The binder, a nanobody, covered a helical face and an adjoining aspartate-rich loop of a PucR C-terminal helix-turn-helix domain-containing protein from Actinomycetes. All structures and outcomes described here were computed, not measured.

Target sequence: MALVRHREGGIAGLVAPAEADAHARELLGPLGGSAPLTETLRTWLSLHGSWDRTAAALSVHRNTVRQRITRCATLLDADLDDPDVRMELWFALGRTDPPG

Starting nanobody, numbered sequentially rather than by an antibody scheme: QVQLVESGGGLVQAGDSLTLSCAASGRTFSIKKVGWFRQHPGKEREFVASIVVRDGSTYYADSVKGRFTISRDDVKNMVYLQMNSLKPEDTAVYYCAAVFVEVDSNDPKDFGYWGQGTQVTVSS

A model of the two together, with the target as the first chain:
């Protein structure tokens, strides 16, 4: 059985682009455009909250990852262990940093 | 947002006991770890004790082990610090702090929400 690549248009295709962009900007605004915080948060989420794998991926010490993620949680006033919160942040991060 | 309010501080004599309370309000269900920290005049805040909400695990600074006990009342959203056998060296402002991510350290920099502090003074 071959994998079928989904067309672009999942949840992102169900949302008006301008409204999705505005929401992402509002949600992530408290990070102040910090590249270290944003990059670390995105990487940590993509690695399922793993401190060690995130540190390896970013080539920084585990303590640096921890300090950045706890700072993100405080700035965003967000429960980063909540799957619904992680989903919202992941979607928003894709709009400000569209990866391939 | 979480608000933390400490109470129970005061002036006591060496050897006395004192219980500090930390009342949490707001988004309390998001708290993953609560810690007590203290700050001596002119010094940085230092770790005293912490409790992990998920499994109730407790951690203590070496200087307070055997004398201090941290505990939590889930229903009341209260965290307590029972301080026994107090010493003049325990004189400090005590802070309650919380974080929304379960971290494996007790570094004050990892805690994002802080109370205003309560003064504990132990006279010799």
């Amino acid at each position: 059985m071959a994998l079928v690549r989904h067309r672009e248009g999942g949840i992102a295709g169900l949302v008006a682009p301008a409204e999705a962009d505005a929401h992402a900007r509002e949600l992530l605004g408290p990070l102040g455009g910090s590249a270290p915080l944003t990059e670390t948060l995105r990487t940590w989420l993509s690695l399922h909250g793993s401190w060690d794998r995130t540190a390896a991926a970013l080539s920084v010490h585990r303590n640096t990852v921890r300090q950045r993620i706890t700072r993100c949680a405080t700035l965003l006033d967000a429960d980063l262990d909540d799957p619904d919160v992680r989903m919202e942040l992941w979607f928003a991060l894709g709009r400000t940093d569209p990866p391939g | 947002q979480v608000q933390l309010v400490e109470s129970g501080g005061g002036l006591v004599q060496a050897g006395d006991s004192l219980t500090l309370s930390c009342a949490a309000s707001g988004r309390t269900f998001s708290i993953k770890k609560v810690g007590w920290f203290r700050q001596h005049p002119g010094k940085e805040r230092e770790f005293v004790a912490s409790i992990v909400v998920r499994d109730g695990s407790t951690y203590y600074a070496d200087s307070v082990k055997g004398r201090f006990t941290i505990s939590r009342d889930d229903v009341k959203n209260m965290v307590y610090l029972q301080m026994n056998s107090l010493k003049p060296e325990d004189t400090a402002v005590y802070y309650c702090a919380a974080v929304f991510v379960e971290v494996d350290s007790n570094d004050p920099k990892d805690f994002g929400y802080w109370g205003q502090g309560t003064q504990v003074t132990v006279s010799s």

In the starting model, the binder's Q1 and CDR1 met the target loop at D77, D79 and D81, while CDR3 extended over target W51, R66 and T70. Each candidate was made from, and compared with, the best design so far, called the reference. Replacements always refer to the binder.

Modeling suggested that, upon V99→T, V103→I and K109→G in CDR3, the binder lost affinity. V99 had rested against target T70, V103 against W51 and R66, and K109 had grazed Q67 and T70. The candidate could not be placed reliably, and no single replacement could be blamed.

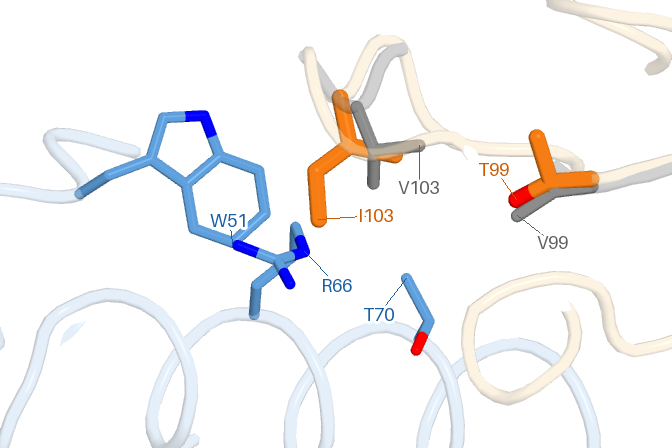
V103→I and V99→T overlaid on the earlier pose near target W51, R66 and T70, with old side chains gray, new ones orange and target residues blue. In every panel, a dashed line is a polar contact in that particular model; the text goes by what most predictions agree on, which may be fewer bonds.

With S30→L in CDR1, predicted affinity was neither raised nor lowered appreciably. Serine had touched only target D79, whereas the larger leucine lay along D77, A78 and D79. Meanwhile, binder F100 left D77 and A78 for A73, and binder E102 lost its backbone hydrogen bond to D81 while sitting near that like charge. These changes may have offset the gain, and the reference stayed.

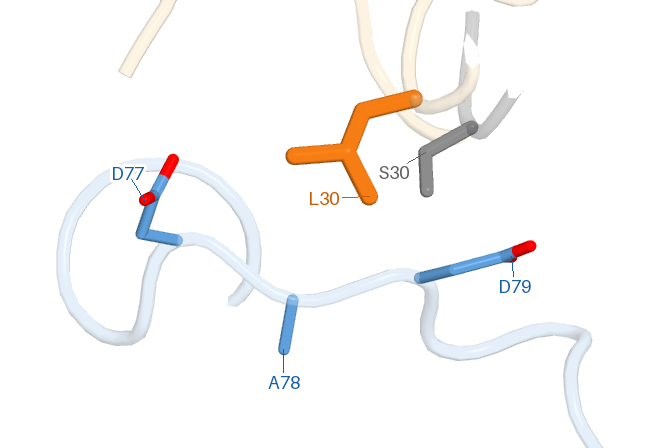
S30→L beside target D77, A78 and D79.

Predicted affinity for the R27→G, S105→M and G112→S candidate went down. R27 in CDR1 had formed a salt bridge and a backbone-directed hydrogen bond with target D77, neither of which glycine can supply. In CDR3, S105 had hydrogen-bonded to target R66 and G112 had skimmed T74. Losing the arginine was a plausible cause, but no clear binding mode emerged.

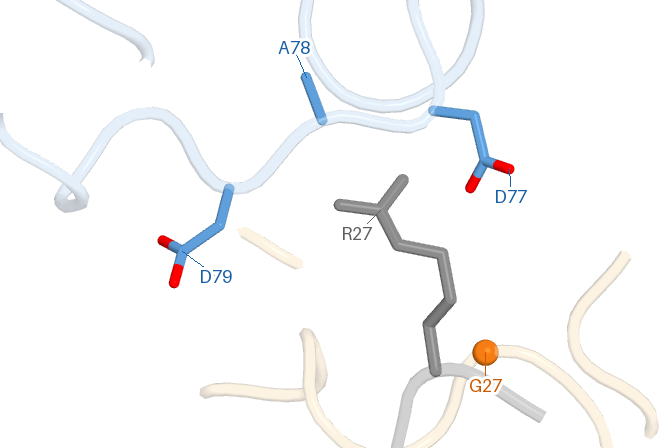
R27→G beside target D77, A78 and D79.

For K32→N in CDR1, the modeled affinity declined. Lysine had paired with target D79 and leaned on D81. Although the new complex was too uncertain to read, this lone replacement suggested that the acidic loop needed a positive charge or a reach that the short, neutral asparagine lacked.

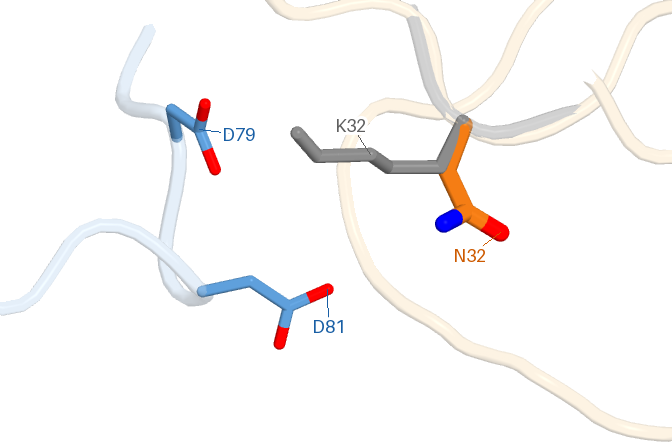
K32→N overlaid on the earlier pose near target D79 and D81.

Calculations indicated that Y113→R in CDR3 disfavored complex formation. Tyrosine had hydrogen-bonded to target D77. Arginine could in principle pair with that aspartate, yet the candidate found no dependable orientation. The rigid ring may have mattered more than added charge.

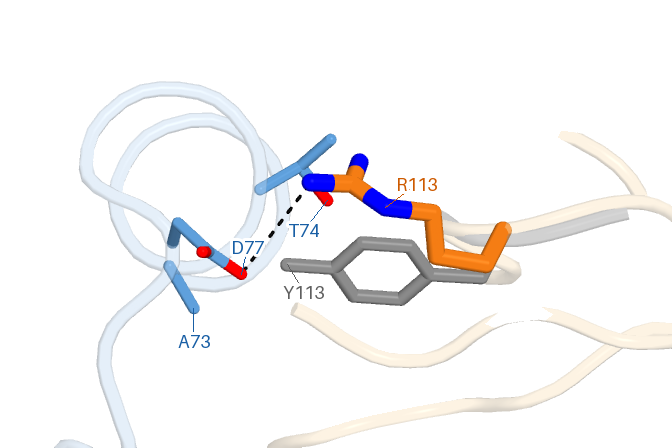
Y113→R beside target A73, T74 and D77.

Upon F29→Y, S30→T and D104→N, the binder was predicted to lose affinity. In CDR1, F29 had brushed target D79 and S30 had sat against it. In CDR3, D104 had formed a salt bridge with target R62, which neutral asparagine cannot do. The placement was unresolved, as was each replacement's share in the loss.

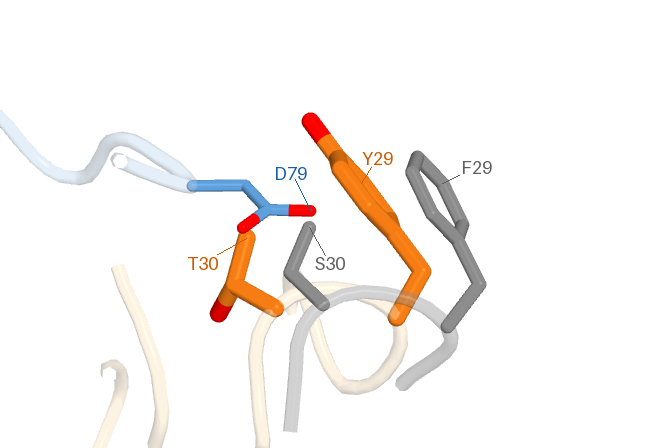
S30→T and F29→Y beside target D79.

The CDR3 combination F100→S, D104→W and D107→N lowered the computed affinity. F100 had covered target D77 and A78, D104 had paired with R62, and D107 had lain at the edge of R66 and Q67. Removing acids near target arginines may have hurt, but there was no trustworthy complex to inspect.

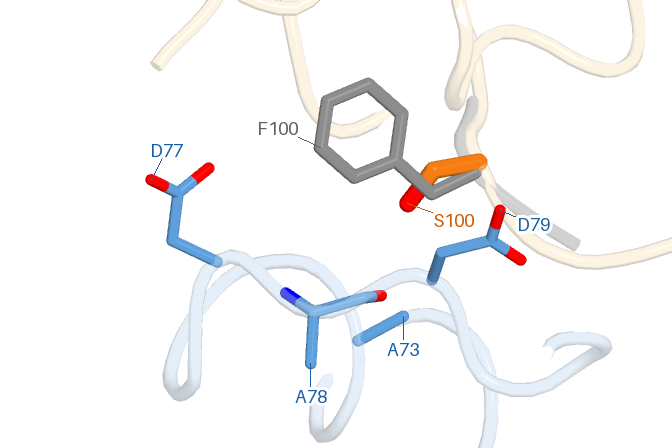
F100→S overlaid on the earlier pose near target A73, D77, A78 and D79.

With S57→T, V99→I and V103→I, predicted affinity fell. S57 in CDR2 had no lasting contact, while the valines had met target T70 (V99) and W51 and R66 (V103). Isoleucine's extra carbon may have crowded these sites, although the model left the binder's position in doubt.

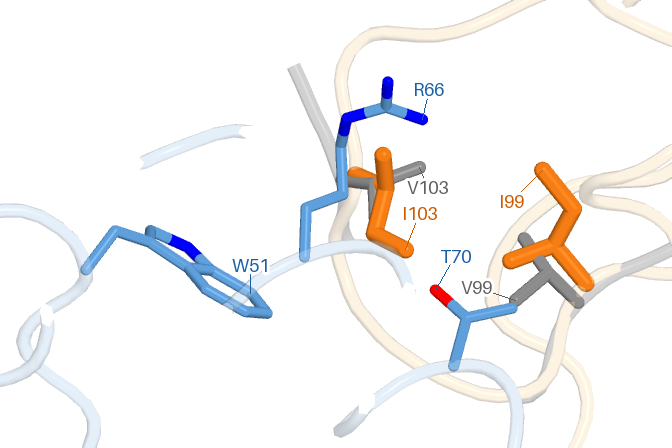
V103→I and V99→I beside target W51, R66 and T70.

For V99→L, K109→Y and Y113→N, the expected affinity declined. Bulkier side chains replaced V99 and K109, both near target T70, and asparagine was probably too short to reproduce the hydrogen bond from Y113 to target D77. No convincing arrangement was found to distinguish these effects.

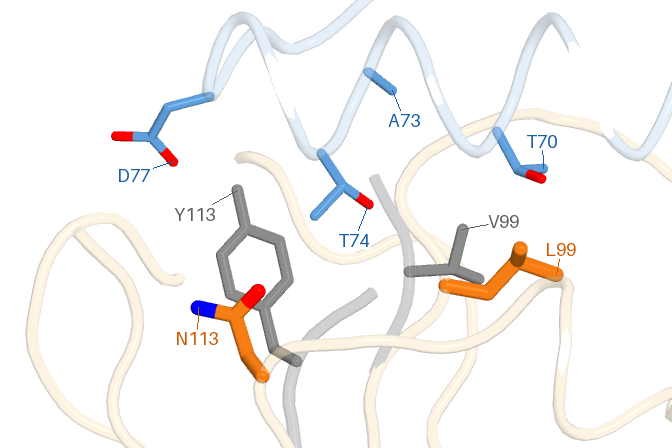
Y113→N and V99→L overlaid on the earlier pose near target T70, A73, T74 and D77.

In the calculations, E102→D, K109→R and D110→Y disfavored binding. E102 had made a backbone hydrogen bond with target D81, and K109 had only peripheral contacts. D110 had lain against target R66 and T70 and formed a salt bridge with the arginine. Tyrosine removed that charge, a possible reason why the candidate did not dock reliably.

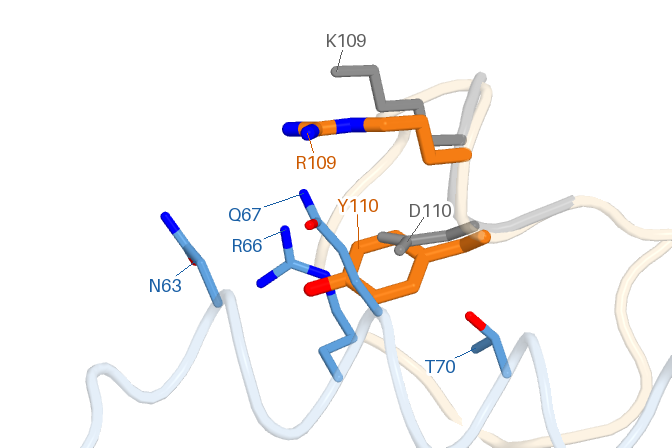
D110→Y and K109→R overlaid on the earlier pose near target N63, R66, Q67 and T70.

Modeling suggested that, upon S30→L, F100→S and K109→G, the binder gained affinity. L30 again spread across target D77, A78 and D79, while S100 only skirted the region and G109, like the lysine, grazed Q67 and T70. Binder V101 gained contact with target I69, and binder Y113 traded its hydrogen bond to D77 for contact with T74. Since leucine alone had been neutral, removing the phenyl ring may have let it settle on the loop, though K109→G could also have contributed. This candidate became the reference.

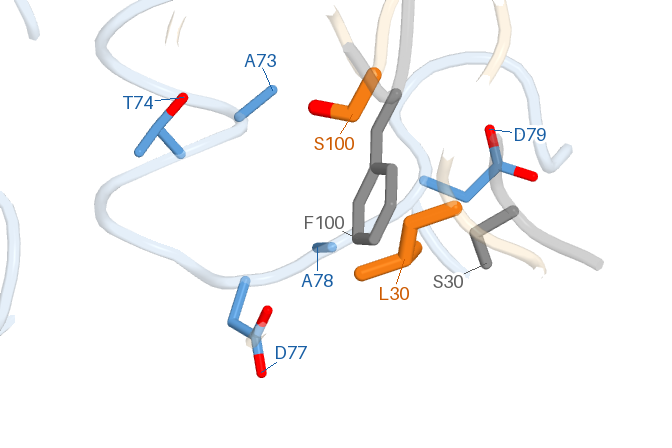
F100→S and S30→L beside target A73, T74, D77, A78 and D79.

Under L30→F, D110→T and Y113→M, predicted affinity dropped sharply. These replacements put a ring where leucine had fitted the target loop, removed the salt bridge from D110 to target R66, and took the tyrosine off target T74. Any of them could have mattered, and the new contacts could not be established.

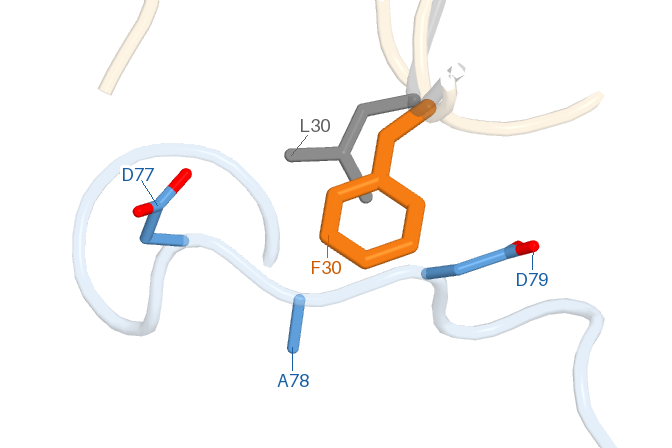
L30→F beside target D77, A78 and D79.

Predicted affinity for V103→I alone went down. Isoleucine touched target W51 and R66 just as valine had, but nearby binder S105 exchanged its hydrogen bond to R66 for simple contact. The added bulk apparently brought no new partner and may have nudged CDR3, consistent with both earlier candidates carrying it.

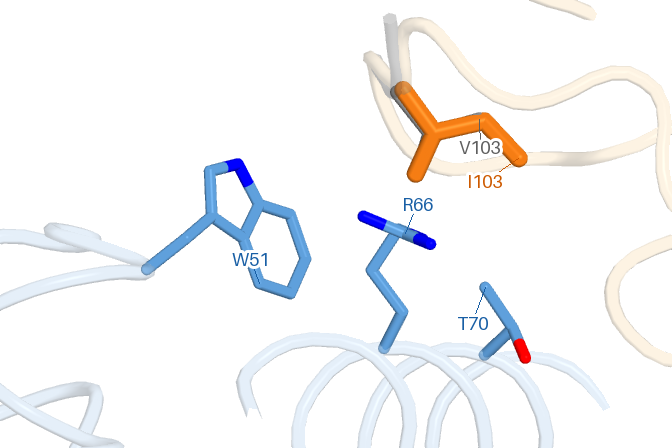
V103→I beside target W51, R66 and T70.

For V52→I, E102→S and S105→A, the computed affinity improved. Position 52 in CDR2 still had no stable contact. S102 kept the backbone hydrogen bond to target D81 and added another, while removing a negative charge beside that aspartate. A105 rested on target R66 where serine had hydrogen-bonded, and binder D107 gained a salt bridge to R66. Relief of charge repulsion was a reasonable explanation, though not tested separately, and all three replacements entered the reference.

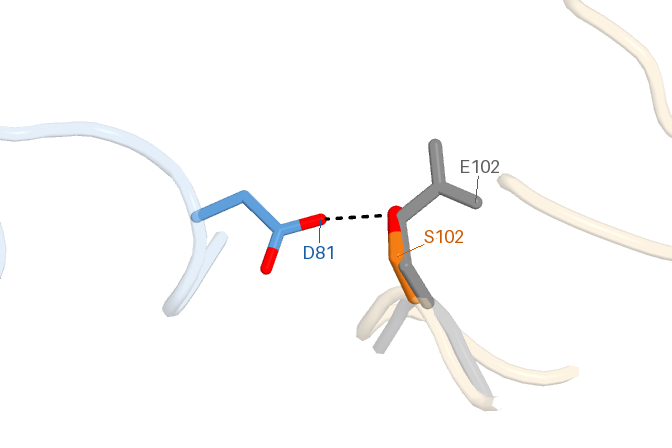
E102→S beside target D81.

Calculations indicated that the reversal L30→S disfavored complex formation. Contact shrank from target D77, A78 and D79 to D79 alone. Binder S100 gained a hydrogen bond to the A78 backbone, but binder D110 lost its backbone hydrogen bond to T70. Leucine, neutral in the starting design, was therefore useful in this background, probably through its broader coverage of the loop.

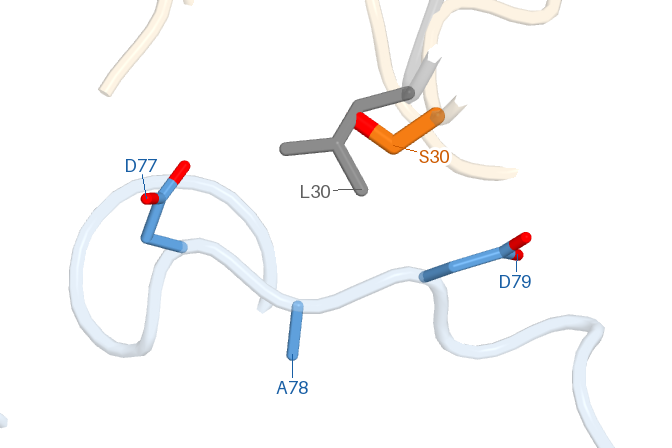
L30→S beside target D77, A78 and D79.

Upon D107→N, D110→G and Y113→R, the binder lost much of its modeled affinity. Both aspartates had formed salt bridges with target R66, and in this reference Y113 had both touched T74 and hydrogen-bonded to D77. No credible complex remained, in keeping with the loss of the acids around R66 and with the earlier result for Y113→R.

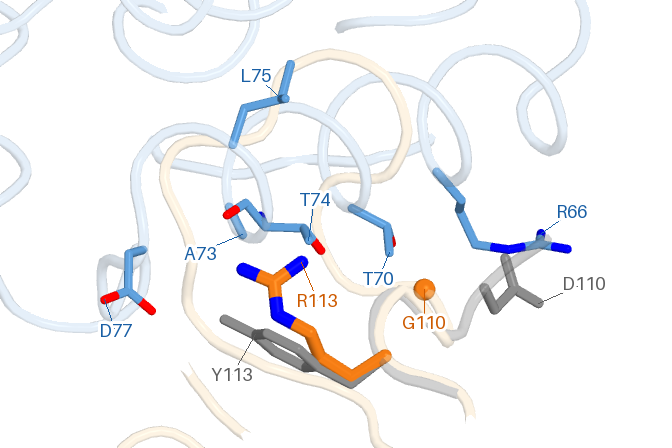
Y113→R and D110→G overlaid on the earlier pose near target R66, T70, A73, T74, L75 and D77.

The set S102→R, D110→H and G112→P greatly lowered predicted affinity. S102 had hydrogen-bonded to target D81, D110 had paired with R66, and G112 had lightly touched T70 and T74. Arginine offered a charge complementary to D81, but histidine removed an acid and proline restricted the backbone. The binder's placement was too uncertain to separate these effects.

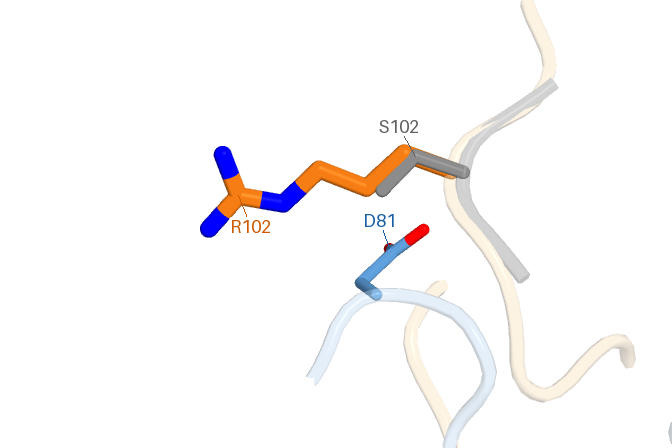
S102→R overlaid on the earlier pose near target D81.

Predicted affinity for V99→T alone went up. Threonine, a polar counterpart of valine, made the same marginal contact with target T70, so local contacts did not explain the gain. Elsewhere, binder K32 formed a salt bridge with target D81 and binder V103 regained R66, while binder S102 lost its backbone hydrogen bond to D81. This replacement, earlier part of a losing combination, was carried into the reference.

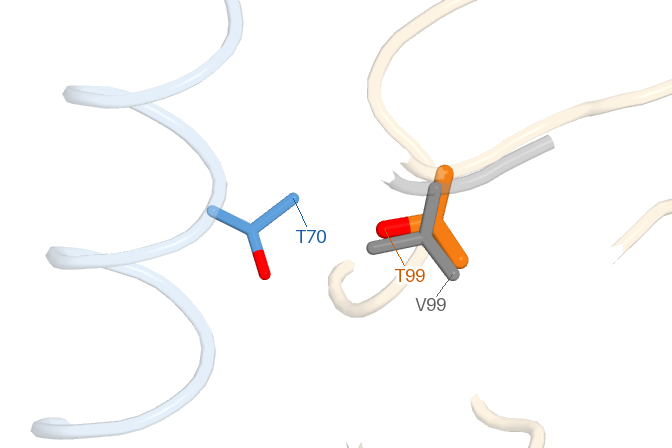
V99→T beside target T70.

For D104→N, D107→P and F111→K, the expected affinity declined steeply. D104 no longer had a regular partner, D107 had paired with target R66, and F111 had only brushed T70. Proline removed a salt bridge and lysine replaced a ring that may have supported CDR3, but the model gave no firm geometry to confirm either cause.

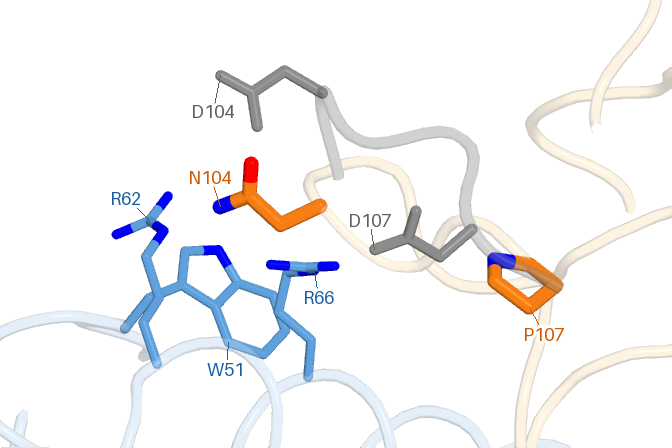
D104→N and D107→P overlaid on the earlier pose near target W51, R62 and R66.

The best design overall carried S30→L, V52→I, V99→T, F100→S, E102→S, S105→A and K109→G. Its predicted binding was far better than that of the start, with moderate confidence in the modeled interface.

Final sequence: QVQLVESGGGLVQAGDSLTLSCAASGRTFLIKKVGWFRQHPGKEREFVASIIVRDGSTYYADSVKGRFTISRDDVKNMVYLQMNSLKPEDTAVYYCAATSVSVDANDPGDFGYWGQGTQVTVSS

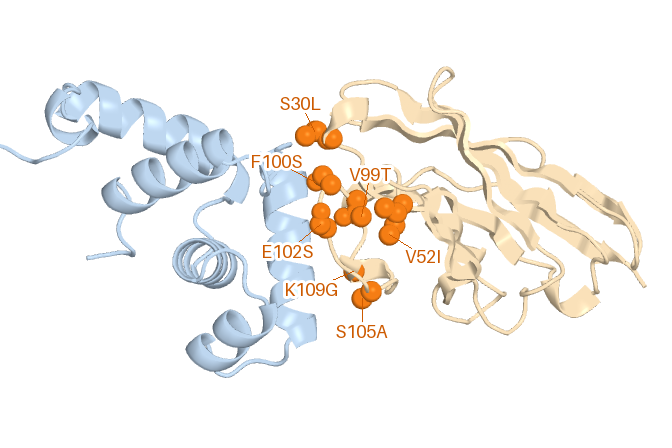
The final complex, with the target pale blue, the binder pale orange and side chains that differ from the start as orange spheres.

The predictions favored a binder that matched both charged regions of this target. On the acidic loop, that meant binder R27 at target D77 and binder K32 at D79 and D81, supported by leucine at position 30 and a small, neutral hydrogen-bonding residue at 102. On the helical face, it meant binder D107 and D110 around target R66, compact hydrophobic residues at 101 and 103 against W51, and binder Y113 spanning T74 and D77. Threonine was preferred to valine at 99, and small residues at 100, 105 and 109 suited the best design, though their separate effects were unknown.

Individually, the predictions argued against K32→N, Y113→R, V103→I and a return to serine at 30 in the refined binder. Every candidate that replaced D107 or D110 also had lower predicted affinity, always alongside other changes, so the models favored keeping those acids as well.